# Minibinder mutations at the TraW interface

The binder covered a surface of strands, loops and short helices on the conjugal transfer protein TraW from Morganella sp. EGD-HP17, where aromatic and aliphatic side chains lay among polar and charged ones. The starting design was a three-helix minibinder of 67 residues. All structures and binding outcomes described here were computed, and none was measured.

Target sequence, possibly a single domain of TraW: DFKNRVIENTLRPAPVEGLETDTEPHTVWYDPAFTVRQDLADDKGRVFARKGQQVNPLESIAFAQTLYFLDADDPRQVAWMNAQKPATVRYKVILTRGNIREASDTLNTRIYFDQGGALTSQLGIRYIPAVVTQEGNRLRIVSAAMTEGQP

Starting binder sequence: MSLKEIIKLALRLVEEYKQSKNGDDSESFQEFKSKLKEEFRKITSNKETIELMRKIAYFFIILFGLQ

The predicted pose of the binder on its target:
Amino acid sequence: DFKNRVIENTLRPAPVEGLETDTEPHTVWYDPAFTVRQDLADDKGRVFARKGQQVNPLESIAFAQTLYFLDADDPRQVAWMNAQKPATVRYKVILTRGNIREASDTLNTRIYFDQGGALTSQLGIRYIPAVVTQEGNRLRIVSAAMTEGQP
Amino acid sequence: MSLKEIIKLALRLVEEYKQSKNGDDSESFQEFKSKLKEEFRKITSNKETIELMRKIAYFFIILFGLQ
């Protein structure tokens, strides 16, 4: 009935589009820096940022977590996730496809979902499964190759 | 106020939003964005500085808002 369909849709959000299951390892970096578009001054007229200046939030604040992106409908990626040892105390398992409750039961951890591809599109992630960590003032994104599935 | 202090302020405001959301989950993201803008206005009237602070805050909200 309607209530069951609503619950089921909440537990299995629309899959993120534009991603590929990785067939060869990739390592890429995401640079969160942005460029100041105009000289910025405080209320006393003192310029504290100049046009063209780059601002990188990671220069001031640690990312301090590990993000895992995976398709939980792919048993190879679930097995891959089970084998991961997070580099940081805090980590998040973020699905790009799959049932959140089933993944939570299988992986025995809280499961997040990249709704509408907001995180993967922001980070430029194209290949899954992927691990995101901080490396210096950038985020390092490493994807892992999955072997072809077999009956 | 330096760029570094602006960045730390933006993070603090995001952390406060997350704590407020945990205690009251009726707040929409649009309501948070308005509150963020108002909090930044308490510190400066400069629109470009407010936009910079919002940009930094949104970076952290997107990457950390899964908490």

Each step mutated the current lead, initially the starting design, and was compared with it. Target residues are labelled TraW, singly or as a group; all others belong to the binder.

Step 1. Ile6Trp, Ile7Asn and Thr49Phe changed the first and third helices. Ile6 and Thr49 had rested against TraW Phe48, and Ile7 against TraW Ser60 and Ile61. The combination was predicted to be deleterious. The variant could not be placed reliably on the target, so its contacts were unknown. Two large rings may have crowded the same phenylalanine, while asparagine offered less nonpolar surface.

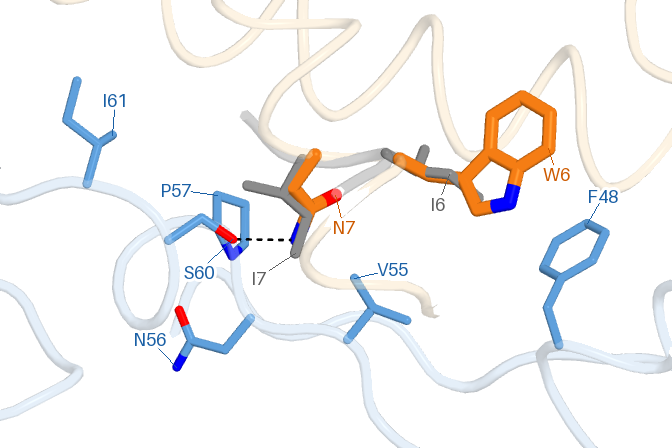
Ile6Trp and Ile7Asn near TraW Phe48, Ser60 and Ile61, with old side chains in gray, new ones in orange and target residues in blue. Here and below, any dashes link polar atoms that lie close in one sampled model; the description keeps to bonds found in a majority of the models.

Step 2. Leu11His replaced a first-helix contact with TraW Ile61, and Thr49Val a third-helix contact with TraW Phe48. The pair was expected to enhance affinity greatly, and this design became the current lead. Both new residues kept those partners, and Phe64 also reached TraW Ile61. Valine has threonine's shape with a methyl in place of the hydroxyl, which plausibly suited the aromatic neighbour, although neither mutation was tested alone.

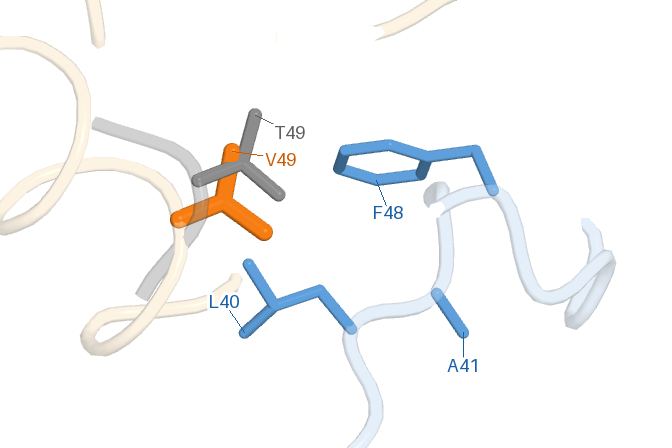
Thr49Val beside TraW Leu40, Ala41 and Phe48.

Step 3. Ile56Glu was paired with Leu66Gln. Ile56, in the third helix, had touched TraW Phe34, while Leu66, in the C-terminal tail, lay among TraW Lys92, Ile94, Tyr112 and Leu119. The variant was a far poorer predicted binder and was dropped. No dependable bound arrangement emerged. Burying a carboxylate and an amide against largely nonpolar surfaces probably cost too much in lost hydration.

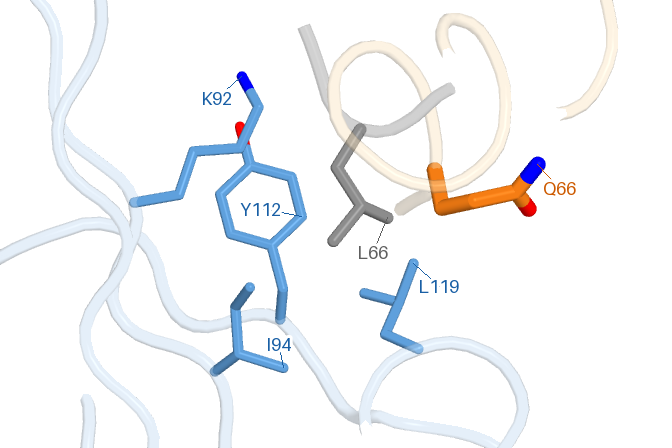
Leu66Gln among TraW Lys92, Ile94, Tyr112 and Leu119.

Step 4. In the third helix, Leu52Ile altered a contact with TraW Phe34 and Leu40, and Phe64Asp replaced a ring lying on TraW Ile61, Ala62 and Phe63. Together they were predicted to diminish binding. Ile52 kept its partners, whereas Asp64 formed hydrogen bonds to TraW Gln65 and Lys92, and Leu66 lost part of its packing. The polar bonds apparently did not repay the lost hydrophobic contact.

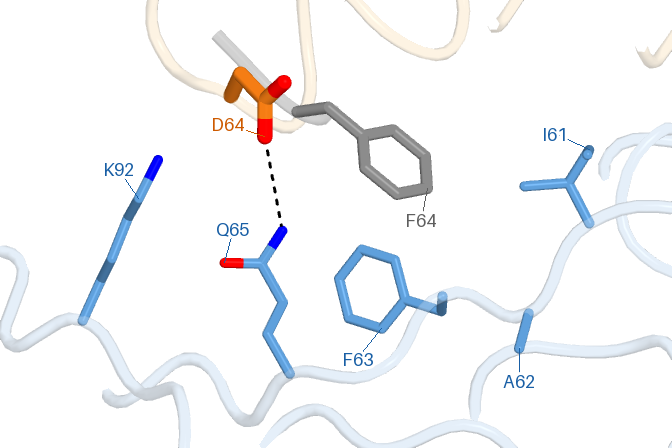
Phe64Asp near TraW Ile61, Phe63, Gln65 and Lys92.

Step 5. Ile43Val shortened a second-helix residue that grazed TraW Asp43, and Phe59Tyr added a hydroxyl to a third-helix ring set against TraW Pro32 and Pro57. This was expected to hurt. Both positions retained their contacts, but Leu66 no longer nestled against TraW Lys92, Ile94 and Tyr112. The hydroxyl gained no hydrogen bond to the target, a possible cost, though the local contacts did not explain the change at the tail.

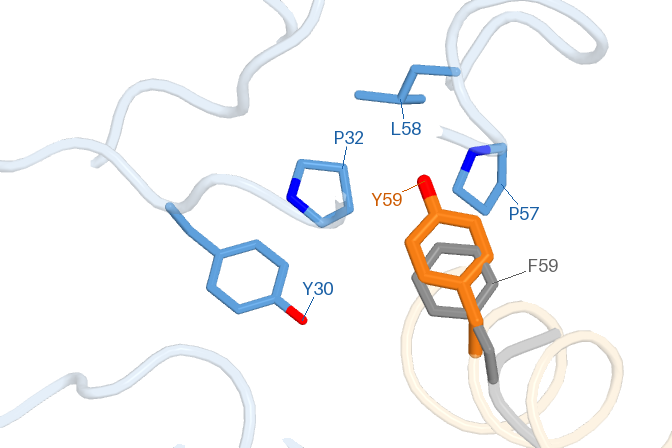
Phe59Tyr beside TraW Tyr30, Pro32, Pro57 and Leu58.

Step 6. Leu3Val and Glu48Asn changed residues early in the first and third helices, which had touched TraW Val55 and Gln38, respectively. The pair was predicted to be beneficial and was carried forward. Val3 met TraW Phe48 and Val55, Asn48 hydrogen-bonded to TraW Gln38, and Met1 settled against TraW Asp42 and Phe48. Shorter side chains may have allowed a closer fit at this end of the interface.

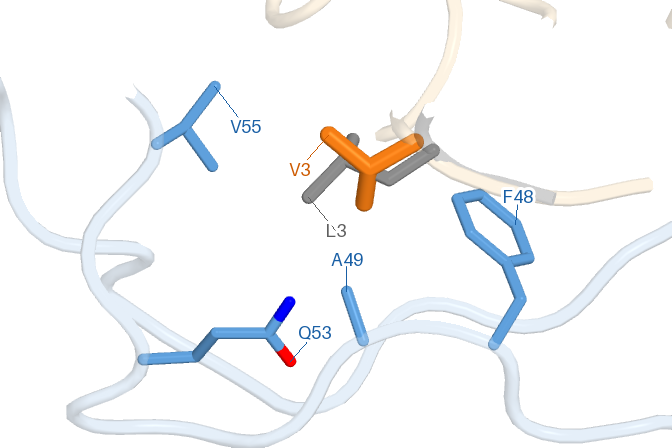
Leu3Val near TraW Phe48, Ala49, Gln53 and Val55.

Step 7. Ile7Val, Leu13Val and Leu66Asn came together. Ile7 had covered TraW Val55, Pro57 and Ser60, Leu13 had no lasting target contact, and Leu66 occupied the patch around TraW Tyr112. The set was expected to reduce affinity. Val7 lost TraW Val55, and Asn66 only brushed TraW Lys92. Reduced hydrophobic coverage at either site could have accounted for the result.

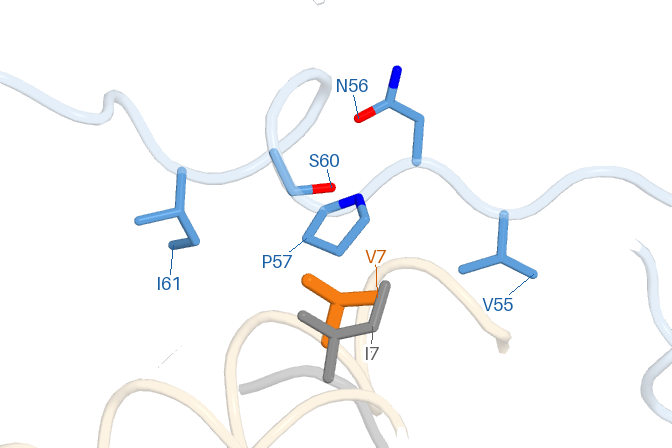
Ile7Val beside TraW Val55, Pro57 and Ser60.

Step 8. Phe29Lys, Ser45Lys and Phe59Trp were combined. Phe29, in the second helix, had no stable target partner, the loop residue Ser45 skimmed TraW Asp43, and Phe59 lay on TraW Pro32, Pro57 and Leu58. The mutations were predicted to boost binding and joined the current lead. Trp59 kept those contacts, added TraW Phe34 and hydrogen-bonded to TraW Tyr30, while Lys45 made a backbone hydrogen bond with TraW Asp43. An indole offers a broader face and a differently placed donor than tyrosine, which may have suited this site, but its contribution was not isolated.

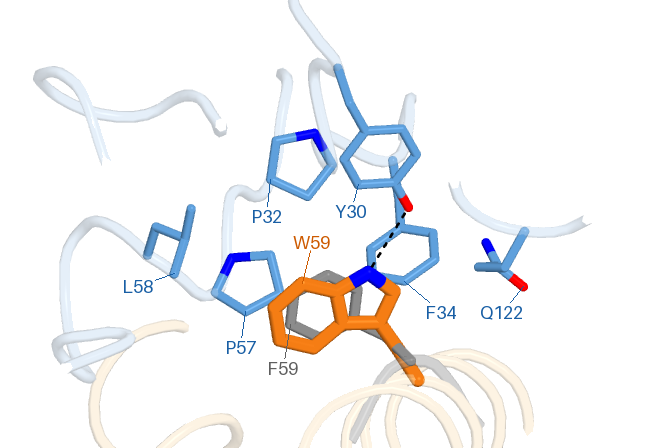
Phe59Trp among TraW Tyr30, Pro32, Phe34, Pro57 and Leu58.

Step 9. Val3Pro, Lys55Glu and Ile62Pro all fell within helices. Val3 had touched TraW Phe48 and Val55, Lys55 lay on TraW Phe34 near the like-charged TraW Arg37, and Ile62 met TraW Leu119 and Gln122. The combination was predicted to be strongly deleterious. Glu55 formed a salt bridge with TraW Arg37, but both prolines made less contact, and hydrogen bonds to TraW Asp43 disappeared. Proline lacks a backbone NH, so helix distortion, especially at position 62, probably outweighed any benefit of the charge pair.

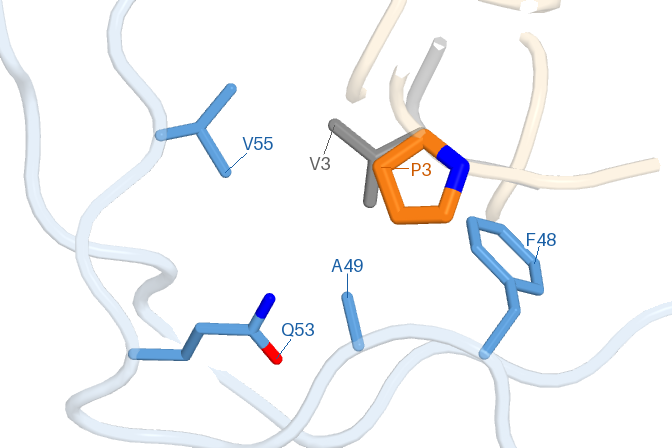
Val3Pro near TraW Phe48, Ala49, Gln53 and Val55.

Step 10. Lys8Arg accompanied Phe60Tyr and Phe64Leu. Lys8 had only grazed TraW Ser60 and Ile61, whereas Phe60 pressed against TraW Pro57 and Ile61, and Phe64 against TraW Ile61 and Phe63. These mutations were expected to reduce affinity sharply. Arg8 stayed peripheral, Tyr60 lost TraW Pro57, and Leu64 lost TraW Ile61. The two phenylalanines seemed to fit this stretch better than a more polar ring and a smaller aliphatic group.

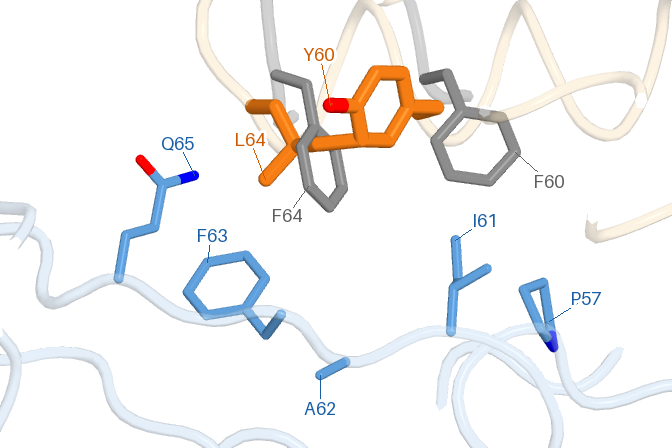
Phe60Tyr and Phe64Leu beside TraW Pro57, Ile61 and Phe63.

Step 11. Trp59Leu, Leu63Val and Gln67Met changed the C-terminal region. Trp59 had filled the site around TraW Pro32, Leu63 touched TraW Phe63 and Leu123, and Gln67 had a backbone hydrogen bond with TraW Arg110. A much poorer predicted binder resulted. Leu59 retained only TraW Phe34 and Pro57, Val63 shifted to TraW Tyr30, and Met67 merely brushed TraW Leu119. Loss of the indole's surface and hydrogen bond was a likely contributor.

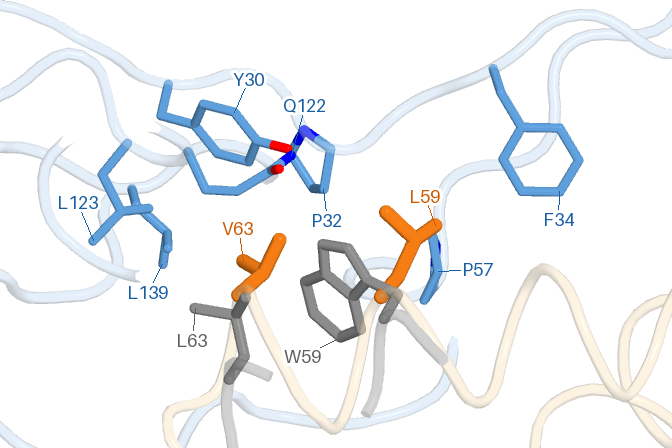
Trp59Leu and Leu63Val near TraW Tyr30, Pro32, Phe34, Pro57 and Leu123.

Step 12. Asn22Glu changed a first-helix residue without a regular target partner, and Ile62Leu reshaped one lying on TraW Leu119 and Gln122. The pair was predicted to be neutral and was not kept. Leu62 added TraW Ala118, while the tail lost backbone hydrogen bonds with TraW Lys92 and Arg110. Either aliphatic isomer appeared acceptable against this target helix.

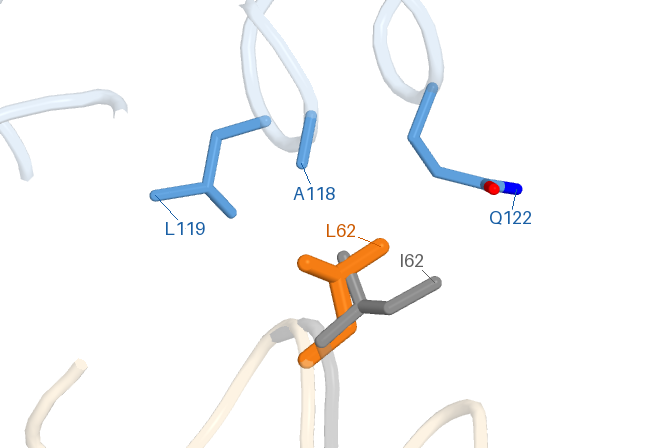
Ile62Leu beside TraW Ala118, Leu119 and Gln122.

Step 13. Gln30Glu, at a second-helix position with no persistent target contact, was paired with Leu63Val, where leucine had met TraW Phe63 and Leu123. Predicted binding was essentially unchanged, and the current lead stayed. Val63 held TraW Phe63 but lost TraW Leu123. This tolerance suggested that the large drop in step 11 arose from the other mutations there, or from their combination with valine.

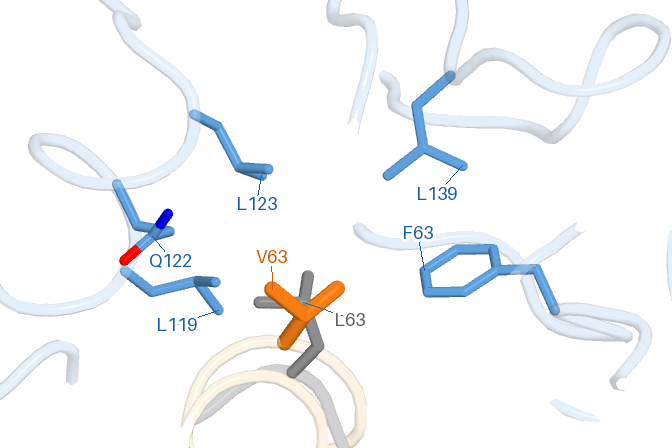
Leu63Val near TraW Phe63, Leu119 and Leu123.

Step 14. Ile56Val trimmed a side chain resting on TraW Phe34, and Phe64Arg replaced the ring against TraW Ile61 and Phe63. The pair was expected to hurt considerably. Val56 kept its partner, but Arg64 made only glancing contact with TraW Gln65 and Lys92. As with aspartate in step 4, a charged residue seemed a poor substitute on this nonpolar patch.

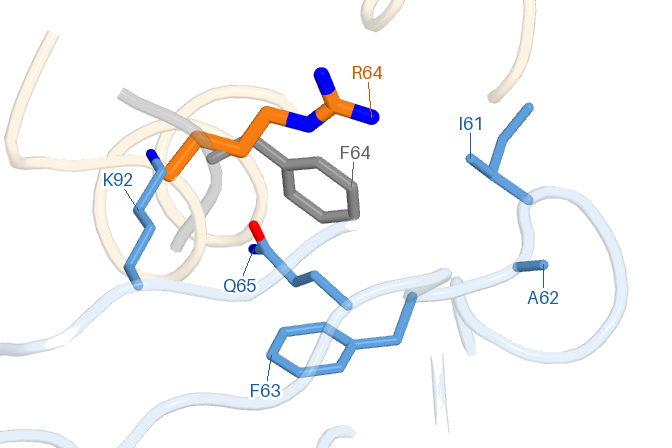
Phe64Arg near TraW Ile61, Phe63, Gln65 and Lys92.

Step 15. Lys8Asp reversed a first-helix charge at the fringe of TraW Ser60 and Ile61, and Leu63Trp enlarged the residue facing TraW Phe63 and Leu123. This was predicted to diminish binding greatly. Asp8 remained marginal, Trp63 exchanged TraW Leu123 for TraW Leu139, and Trp59 lost TraW Phe34. A second indole one helical turn away may have disturbed Trp59, although the charge reversal could also have mattered.

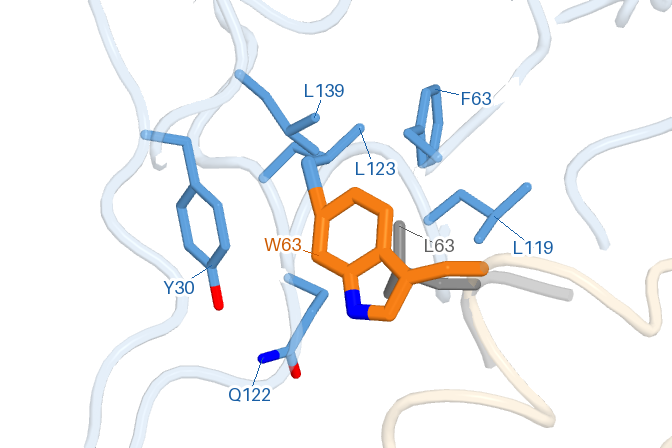
Leu63Trp among TraW Tyr30, Phe63, Leu123 and Leu139.

Step 16. Thr44Lys replaced a loop residue hydrogen-bonded to TraW Asp43, and Leu66Gln revisited the tail contact with TraW Lys92, Ile94, Tyr112 and Leu119. The variant was a poorer predicted binder. Lys44 found no lasting partner, and Lys45 lost its backbone bond with TraW Asp43. Gln66 added a hydrogen bond to TraW Lys92 but left TraW Ile94. The new bond probably could not offset the loosened loop and reduced nonpolar contact.

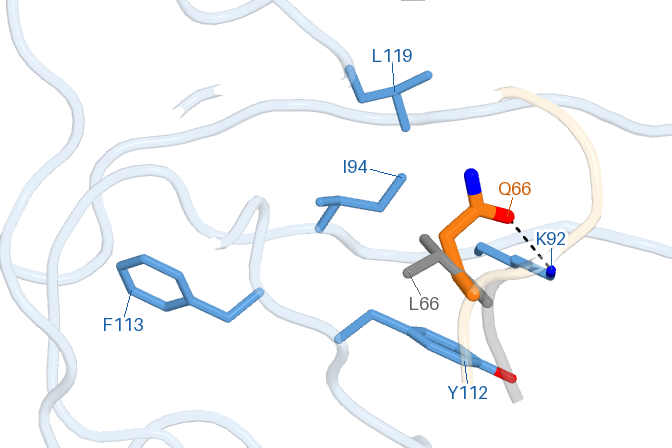
Leu66Gln beside TraW Lys92, Ile94, Tyr112, Phe113 and Leu119.

Step 17. Thr44Phe and Ile56Phe put rings where threonine had bonded to TraW Asp43 and isoleucine had touched TraW Phe34. They were expected to reduce affinity markedly. Phe56 reached TraW Val55 and Pro57 as well, but Ile7 lost TraW Val55, and neither Phe44 nor Lys45 bonded to TraW Asp43. The ring at position 56 may have competed with Ile7 for space, compounding the losses in the loop.

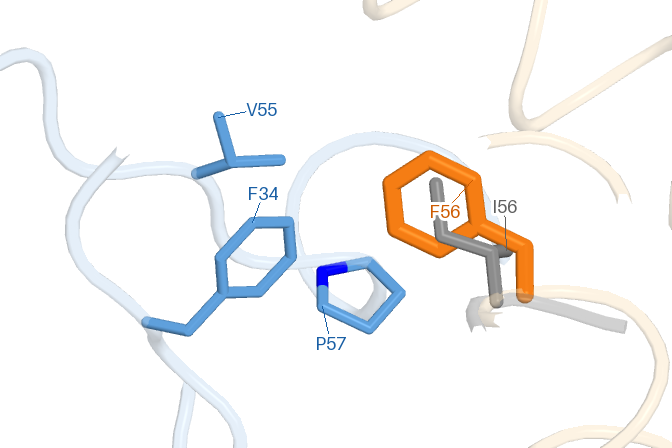
Ile56Phe near TraW Phe34, Val55 and Pro57.

The best design overall came from step 8 and carried Leu3Val, Leu11His, Phe29Lys, Ser45Lys, Glu48Asn, Thr49Val and Phe59Trp. It was a far better predicted binder than the starting design, with a confidently modelled interface.

Final binder sequence: MSVKEIIKLAHRLVEEYKQSKNGDDSESKQEFKSKLKEEFRKITKNKNVIELMRKIAYWFIILFGLQ

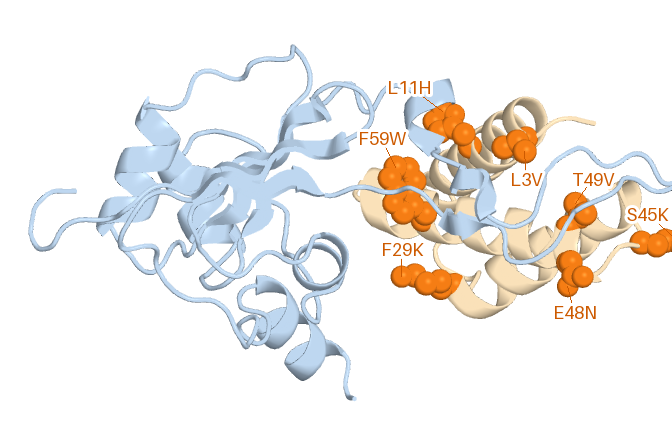
The final complex, with TraW in pale blue, the binder in pale orange and side chains that differ from the start as orange spheres.

The predictions favored a closely fitted hydrophobic face along the third helix and tail, though every positional preference was inferred from grouped mutations. Its centre was tryptophan at 59, packed by TraW Pro32 and Pro57 and bonded to TraW Tyr30, with phenylalanines at 60 and 64 around TraW Ile61. Medium-sized aliphatic residues suited 52, 56, 62, 63 and 66, with room for leucine at 62 or valine at 63. Around TraW Phe48 and Val55, the favored designs had valines at 3 and 49 and isoleucines at 6 and 7. At the polar rim, they used threonine at 44 and a backbone bond at 45 to hold TraW Asp43, and asparagine at 48 to meet TraW Gln38.

The predictions disfavored designs with charges at 56 or 64, amides at 7 or 66, prolines in the contacting helices, tyrosine at 59 or 60, or leucine at 59 or 64. Bulky rings at 6, 44, 49, 56 or 63 also appeared only in poorer predicted binders. New hydrogen bonds and salt bridges did not rescue designs that gave up important hydrophobic packing.